A lysine projects from a loop of the target, the Rieske domain of the anthranilate 1,2-dioxygenase large subunit from Acinetobacter baylyi, and our starting antibody Fv surrounds it with aromatic rings and a glutamate. Every structure and outcome here comes from predicting and assessing the complex by computer, with nothing measured.

Target: IYACHESEIPNNNDFVTVQIGRQPMIVSRDGKGELHAMVNACEHRGATLTRVAKGNQSVFTCPFHAWCYKSDGRLVKVKAPGEYCEDFDKSSRGLKQGRIASYRGFVFV

Starting design: VH: QVQLVQSGAEVKKPGASVKVSCKAFGYTFTDDYIHWVRQAPGQGLEWVGWINPKKGKTNYAQKFQGRVTMTRDTSISTAYMELSRLRSDDTAVYYCARESSTQTGLDIWGQGTMVTVSS VL: DIQMTQSPSSVSASVGDRVTIACRASESIDIFLNWYQQRPGKAPQLLIYAADILQSGVPSRFSGSGSGTDFTLTINSLQPEDFATYYCQQDKNYPYTFGGGTKLEIK

This is the structural model for those sequences.
Amino acid sequence: IYACHESEIPNNNDFVTVQIGRQPMIVSRDGKGELHAMVNACEHRGATLTRVAKGNQSVFTCPFHAWCYKSDGRLVKVKAPGEYCEDFDKSSRGLKQGRIASYRGFVFV
Amino acid sequence: QVQLVQSGAEVKKPGASVKVSCKAFGYTFTDDYIHWVRQAPGQGLEWVGWINPKKGKTNYAQKFQGRVTMTRDTSISTAYMELSRLRSDDTAVYYCARESSTQTGLDIWGQGTMVTVSS
Amino acid sequence: DIQMTQSPSSVSASVGDRVTIACRASESIDIFLNWYQQRPGKAPQLLIYAADILQSGVPSRFSGSGSGTDFTLTINSLQPEDFATYYCQQDKNYPYTFGGGTKLEIK
Repeated sequence: IYACHESEIPNNNDFVTVQIGRQPMIVSRDGKGELHAMVNACEHRGATLTRVAKGNQSVFTCPFHAWCYKSDGRLVKVKAPGEYCEDFDKSSRGLKQGRIASYRGFVFV
Repeated sequence: QVQLVQSGAEVKKPGASVKVSCKAFGYTFTDDYIHWVRQAPGQGLEWVGWINPKKGKTNYAQKFQGRVTMTRDTSISTAYMELSRLRSDDTAVYYCARESSTQTGLDIWGQGTMVTVSS
Repeated sequence: DIQMTQSPSSVSASVGDRVTIACRASESIDIFLNWYQQRPGKAPQLLIYAADILQSGVPSRFSGSGSGTDFTLTINSLQPEDFATYYCQQDKNYPYTFGGGTKLEIK
């Protein structure tokens, strides 16, 4: 499904929010210039990570639970980590990713 | 158990090339970026570039553009850095280091490879 | 490129002291600041990532703080093994860059 053109996210950490089918998605360029498509919902309890149509952010923070995701979807910080059980592993809780491809600047998810 | 093991020390003449290898153990090699970082004797750390082992895509610091080539062989989980037209100021320890796809930071480093360039 | 400036370039301290090391970025790097320890003759080791998260196996006497442009590494109650060189590094944006290092020496 067509999502956007690369010219809408030309700089590192640029993003747009799009609907892919019924799924709200963030399509981003990370700090290495790589493209990602990720679900616009925190893995903790599903809160929407951003409500703006486009922007530039190296980090997305859950508005209700302060989980912090890098522009490539990695969960990098959890506020108050002692409140989680001892076997909690944030490395497994990155944002859900969609398959992404770019062809002649047209980005598909 | 996760580790990066580098090739041995090299002594080269000015104008030559060197190719350093970095073999990964204990994790899926194609999941994580490999960075190359060098350190001249008594000096700080200097980033050389990275390679995405899955795609083979590379990115080099401006200082090394045109002289460095980073490659990998996924069948043997090994990354390579080749530096050409060596000068005496390329004398340094060259490290490979892993950037985990699930956190940040360079969490696993190779032991380093000393490259000495002398006339 | 994002320039990383560490201060001081060296510091002398005694076992048991508290030491702070500063790192400043030339533009905001949000939380994407890492700290490394390098003992003489050894490869660097990751201490702290994302400004304030300790890497697995790092003693709790190490801590990081800061966001944006100004960051601090603090070592409480220095131990003999802490005498090493410390580097900050940003990984917000290509090219990734290191600070110049801070050498921590025994007084």

Numbering runs sequentially along each chain, not by an antibody scheme. Binder residues carry VH or VL, and the others belong to the target. Our lysine is K32, enclosed by VH Y33, VH W50 and VL Y96, while VH E99 forms salt bridges to both K32 and R74. Each design is compared with its parent, the best design so far.

## VH Q103E

VH Q103, in CDR-H3, hydrogen-bonds through its backbone to target R74. Would a negative charge help beside an arginine? The predicted effect is neutral, and the parent stays. The mutant cannot be placed reliably on the target, so we cannot claim a new salt bridge.

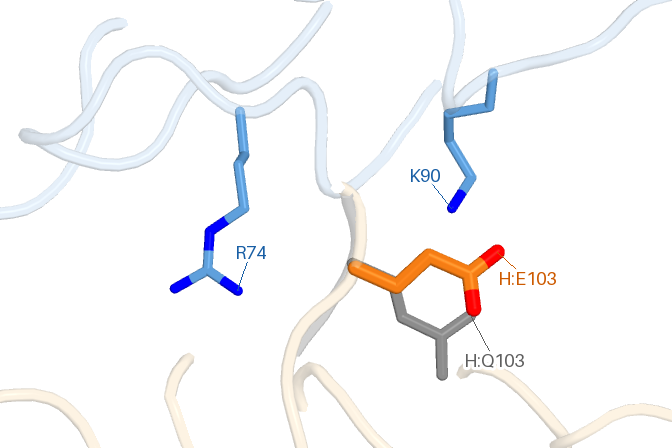
VH Q103E, with the old side chain in gray, the new one in orange, and target R74 and K90 in blue. These views use one predicted model apiece and draw its polar contacts as dashes; the text goes by what most predictions agree on, which may be fewer bonds.

## VH S101F

In the same loop, VH S101 only grazes R74. What happens if phenylalanine offers the arginine a ring to lie against? The calculation disfavors it. No dependable binding geometry emerges, so crowding by the ring is only a guess.

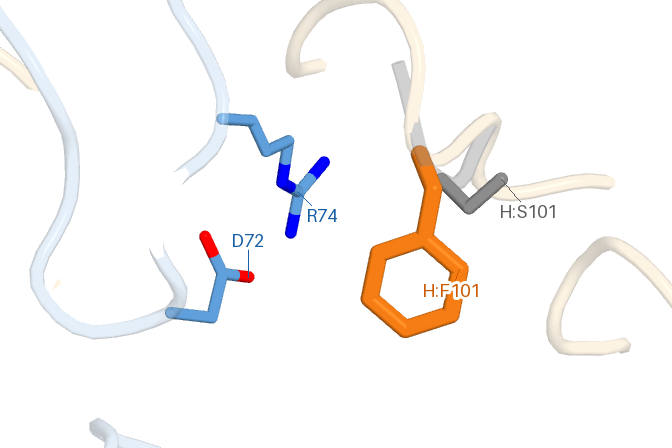
VH S101F beside target D72 and R74.

## VH S101Y

Does tyrosine, adding a hydroxyl to that ring, make more of the faint contact between VH S101 and R74? The predicted effect is negative. The complex is again uncertain, and the extra polar group evidently does not compensate for replacing serine.

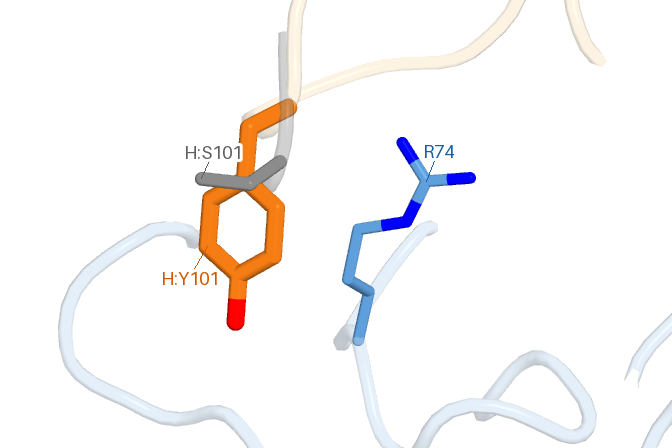
VH S101Y with target R74.

## VH S101D

What about giving VH S101 a small acidic side chain, opposite in charge to the R74 it brushes? Aspartate is disfavored too, with no trustworthy pose. Since rings and an acid all lose ground, serine may suit the shape of the loop itself.

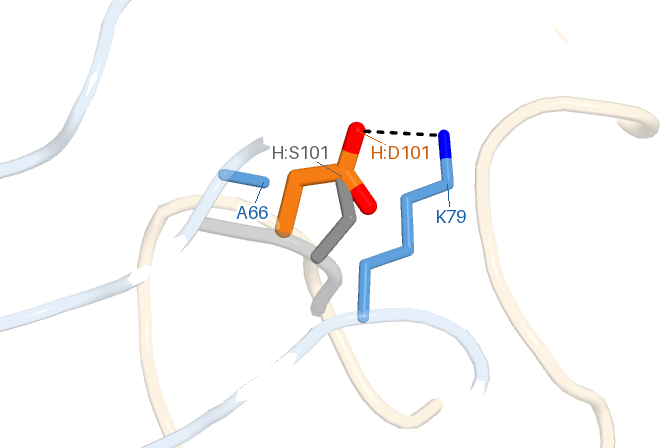
VH S101D with target A66 and K79, the old binder laid onto the new pose.

## VH Y33W

VH Y33, in CDR-H1, rests against K32. Aromatic faces attract cations, so would tryptophan's broader face serve better? The mutation is disfavored by the calculation. Its contacts are unresolved, though the space around the lysine may be fitted to tyrosine.

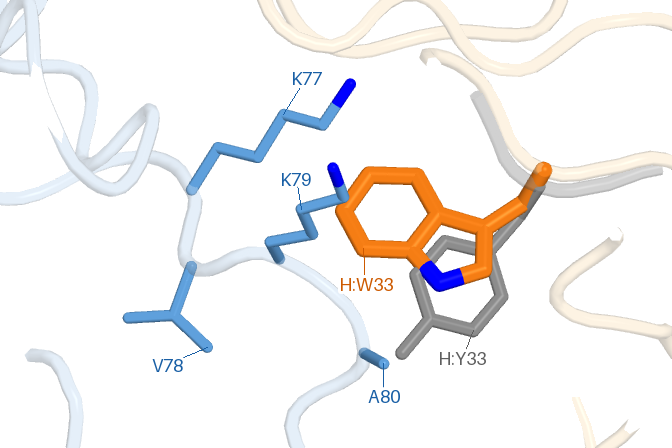
VH Y33W with target K77, V78, K79 and A80, the old binder superposed on the new pose.

## VH T102P

VH T102 touches S91 in a target helix. What comes of stiffening CDR-H3 here with proline? The predicted effect is negative, and the binder's placement becomes doubtful. Proline restricts the backbone and removes an amide hydrogen, either of which might disturb the loop.

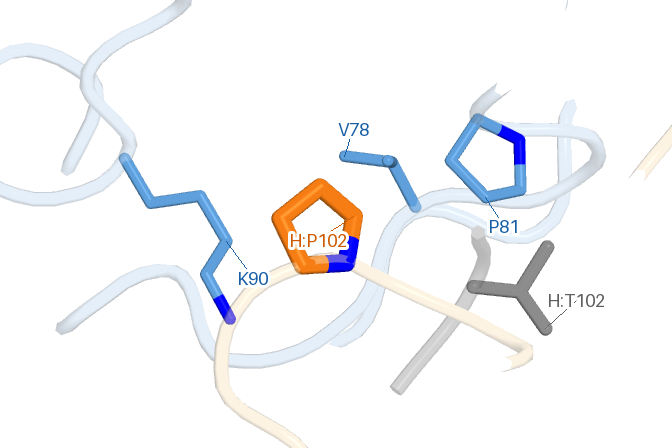
VH T102P with target V78, P81 and K90, the old binder overlaid on the new pose.

## VL I31Y

In CDR-L1, VL I31 leans on target K77. Is tyrosine a better partner for this lysine? The calculation disfavors the exchange. Without a credible pose, we can only suspect that a rigid ring fits less well than an aliphatic chain.

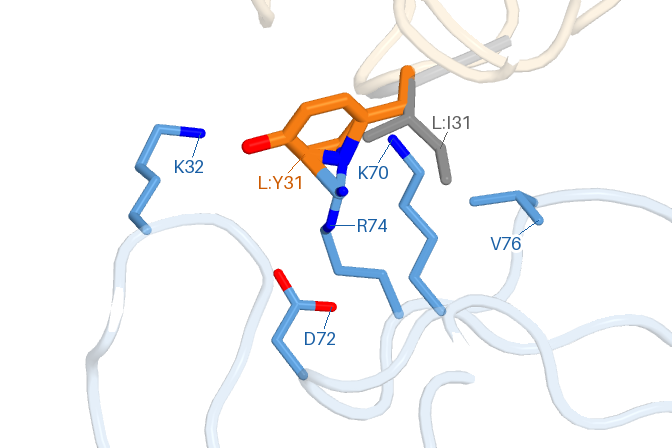
VL I31Y with target K32, K70, D72, R74 and V76, the old binder laid onto the new pose.

## VL N93L

VL N93, in CDR-L3, hydrogen-bonds to target N12. Can leucine, similar in size but nonpolar, take over? Here the predicted effect is negative. Leucine's side chain cannot make that bond, but the model is too uncertain to establish this as the cause.

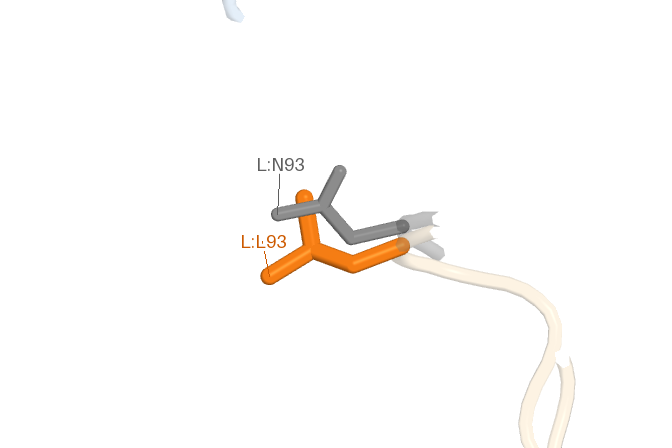
VL N93L, the old binder superposed on the new pose, with no target residue close enough to draw.

## VH Y33D

Suppose VH Y33 trades its packing on K32 for a negative charge: how does aspartate fare? It is disfavored, and no reliable complex results. With tryptophan also losing, tyrosine's particular size and chemistry seem to matter.

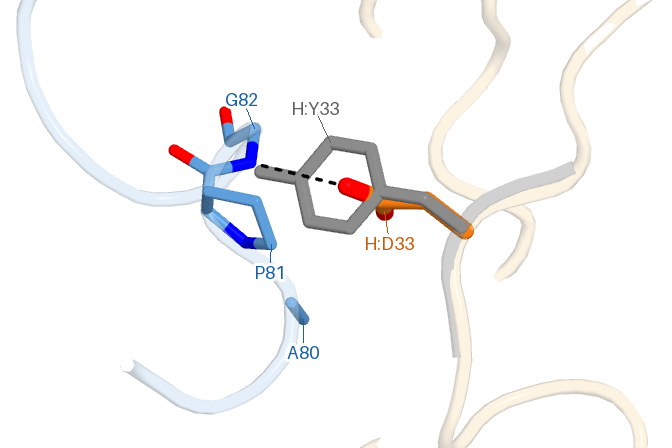
VH Y33D with target A80, P81 and G82, the old binder overlaid on the new pose.

## VL K92G

VL K92, in CDR-L3, lies against target S58. On a surface so rich in lysines, is it useful to shed one of our own? The predicted effect of glycine is negative. The pose is unsettled, leaving lost packing or a looser backbone as possible reasons.

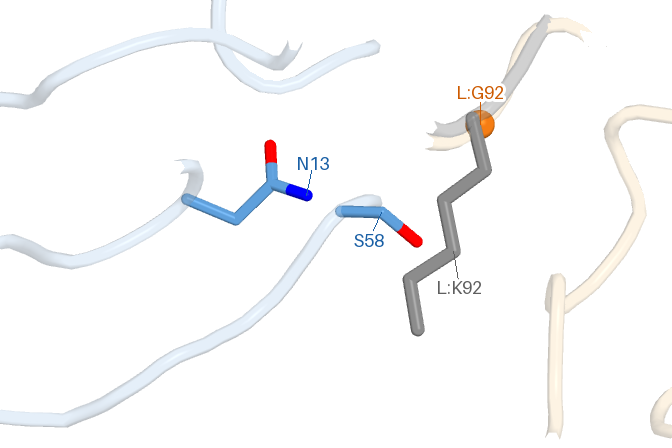
VL K92G near target N13 and S58.

## VL L33V

VL L33, in CDR-L1, has no steady contact with the target. Can shortening it to valine act indirectly? The calculation is indifferent, and leucine stays. Valine makes no steady contact either. Elsewhere, the VL K92 backbone bonds to N13 and VL Y94 meets N12, while VH T104 leaves V76, shifts that may cancel.

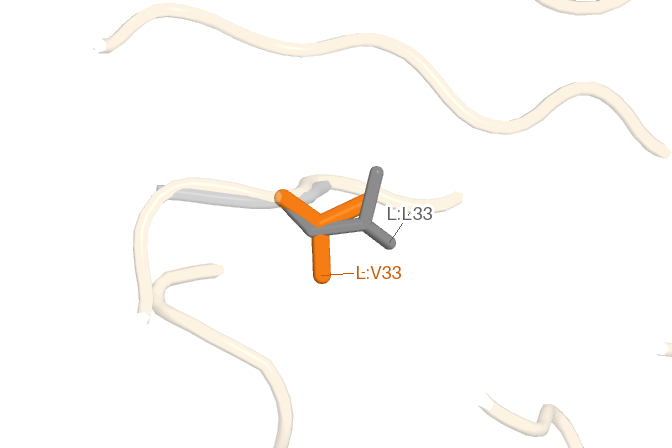
VL L33V, with no target residue near enough to draw.

## VL I31M

Return to VL I31 and its contact with K77. What does a long, unbranched methionine do here? The predicted effect is positive, and this design becomes the parent. VL M31 keeps K77 and also reaches V59 and C68 on the target's strands. Across the interface, VH Y33 gains a hydrogen bond to E34, and VH W50 packs against that glutamate. The flexible chain probably settles onto a nonpolar patch that isoleucine cannot reach.

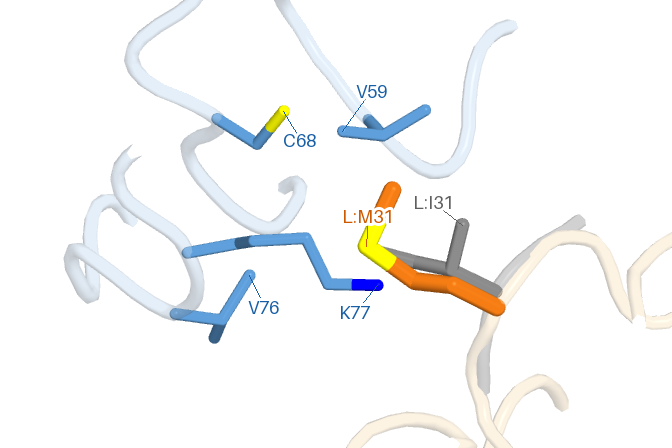
VL I31M among target V59, C68, V76 and K77.

## VL Y94T

VL Y94, in CDR-L3, holds target G31 through a hydrogen bond between their backbones. What if threonine replaces the ring? The calculation favors it, and the mutation is carried forward. The backbone bond survives, while E34 gains a salt bridge from VH K55 and loses its contact with VH W50. Since the bond needs no ring, a smaller side chain may let the two loops meet more comfortably.

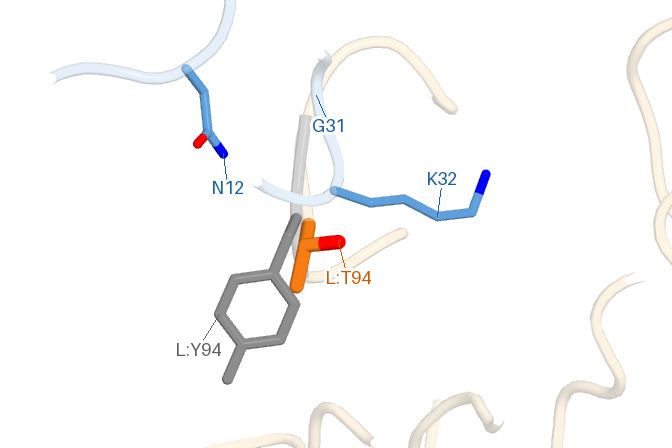
VL Y94T with target N12, G31 and K32.

## VH W50Q

VH W50, in CDR-H2, forms one wall around K32. Could polar glutamine do that job? The predicted effect is strongly negative. No convincing pose remains, so although losing the ring is a tempting explanation, there are no contacts to confirm it.

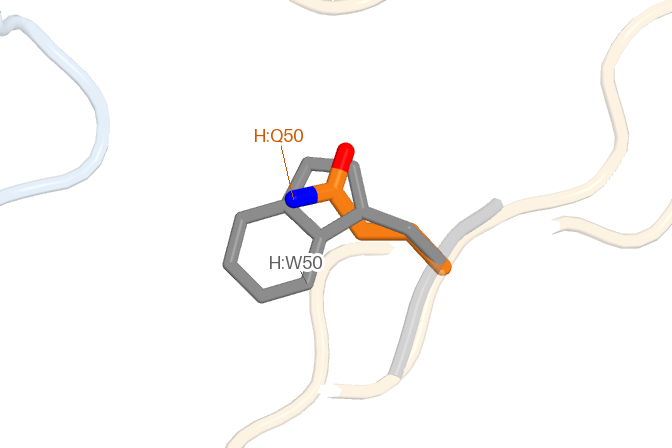
VH W50Q, the old binder laid onto the new pose, with no target residue within drawing range.

## VL N93I

In the present parent, VL N93 hydrogen-bonds to both N12 and N13. How does isoleucine compare? The predicted effect is about nil, and asparagine is kept. Isoleucine packs against N12, the VL K92 backbone bonds to N13, and VH K57 bonds to the backbone of G33. These gains may offset the lost bonds. Leucine was tried in another parent, so we cannot attribute the difference to shape alone.

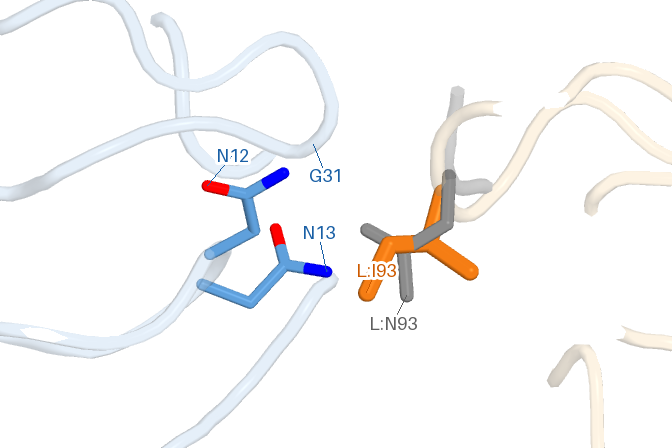
VL N93I beside target N12, N13 and G31.

## VL T94S

VL T94 bonds to G31, backbone to backbone. Does removing a methyl group, to give serine, matter? The design is slightly favored by the calculation and becomes the parent. The contacts are unchanged and do not explain the gain, though it fits a preference for less bulk here.

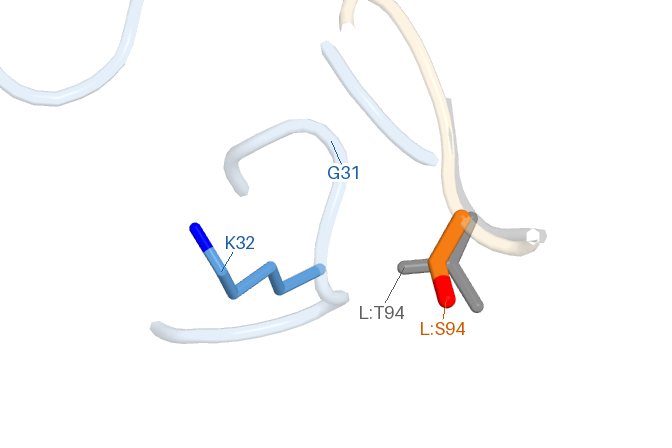
VL T94S with target G31 and K32.

## VH W50D

VH W50 still lies against K32. What if we offer the lysine an aspartate instead? The predicted effect is neutral, so tryptophan remains. Aspartate hardly reaches K32, but VH K57 gains a hydrogen bond to that lysine's backbone, perhaps compensating. The ring is therefore dispensable in this design, and why glutamine fares so much worse in the previous parent is unexplained.

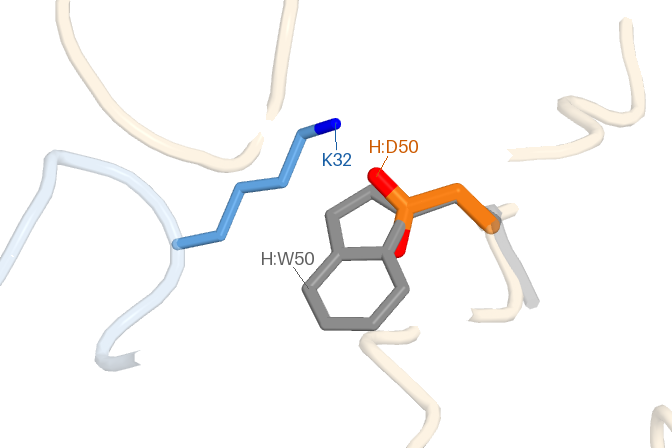
VH W50D with target K32.

## VL A50Y

VL A50, in CDR-L2, hydrogen-bonds through its backbone to K77. What would a tyrosine contribute here? The mutation is disfavored. The ring packs against V76 and K77, and VH T104 picks up K70, but VL M31 loses C68 and K77, and VL F32 loses V76. The newcomer seems to take surface that its neighbors were using better.

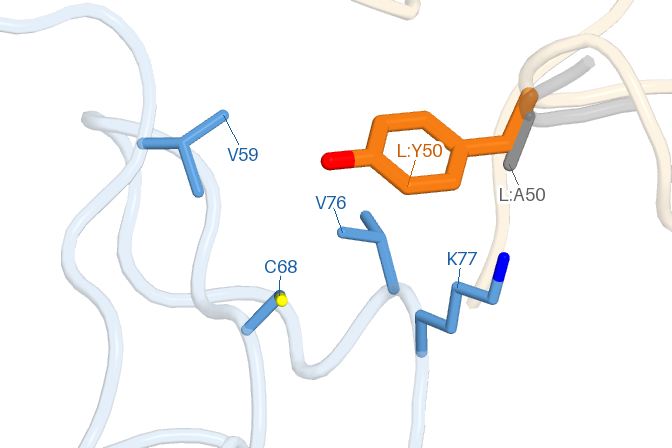
VL A50Y with target V59, C68, V76 and K77.

## VL M31Y

VL M31 spans V59, C68 and K77. Can tyrosine cover this patch, now that CDR-L3 has changed? The predicted effect is negative. Tyrosine retains V59 and K77 but misses C68, and VL I53 loses its hold on K77. As in the starting background, a rigid ring appears less suitable than an aliphatic chain.

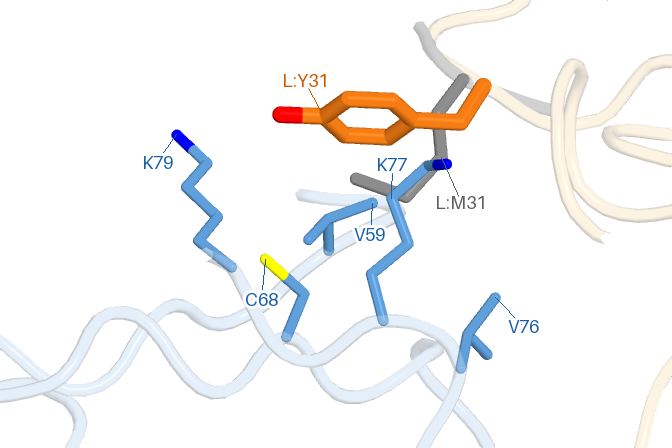
VL M31Y with target V59, C68, V76, K77 and K79.

## What does this target want?

The best design carries VL I31M/Y94S, the serine reached by way of threonine. The calculation favors it greatly over the start, and its predicted interface is moderately confident.

Final design: VH: QVQLVQSGAEVKKPGASVKVSCKAFGYTFTDDYIHWVRQAPGQGLEWVGWINPKKGKTNYAQKFQGRVTMTRDTSISTAYMELSRLRSDDTAVYYCARESSTQTGLDIWGQGTMVTVSS VL: DIQMTQSPSSVSASVGDRVTIACRASESIDMFLNWYQQRPGKAPQLLIYAADILQSGVPSRFSGSGSGTDFTLTINSLQPEDFATYYCQQDKNSPYTFGGGTKLEIK

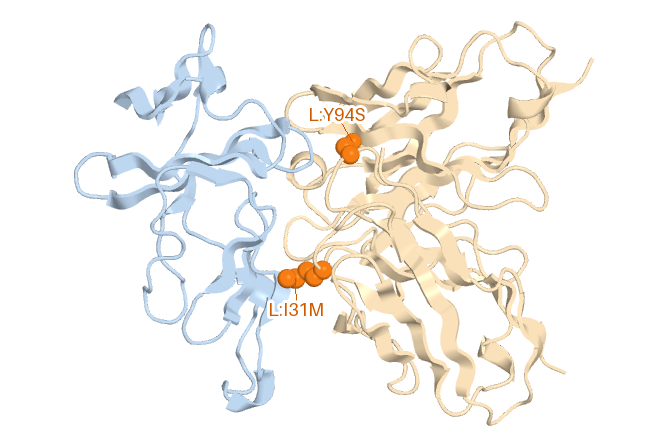
The whole final complex, with the target in pale blue, the binder in pale orange and the side chains that differ from the start as orange spheres.

The predictions favor meeting this basic surface with well-placed acids and rings. Target K32 sits among VH Y33, VH W50 and VL Y96, VH E99 pairs with K32 and R74, and VL D52 pairs with K77. The acidic E34 takes a salt bridge from VH K57 and hydrogen bonds from VH Y33 and VH N52.

On the strands, they favor flexible, nonpolar methionine at VL 31, reaching V59, C68 and K77, beside VL F32, which covers S58, V59, K70 and V76. At VL 94, where the backbone binds G31, they favor a small hydroxyl-bearing side chain. Other backbone bonds tie VH S100 and VH Q103 to R74, VL D91 to K70, and VL A50 to K77.

The predictions discourage tyrosine at VL 31 or VL 50, proline at VH 102, glycine at VL 92, leucine at VL 93 and especially glutamine at VH 50. They prefer VH Y33 and VH S101 to every replacement tried. Opposite charge alone appears insufficient, since none of the added acids improves predicted binding.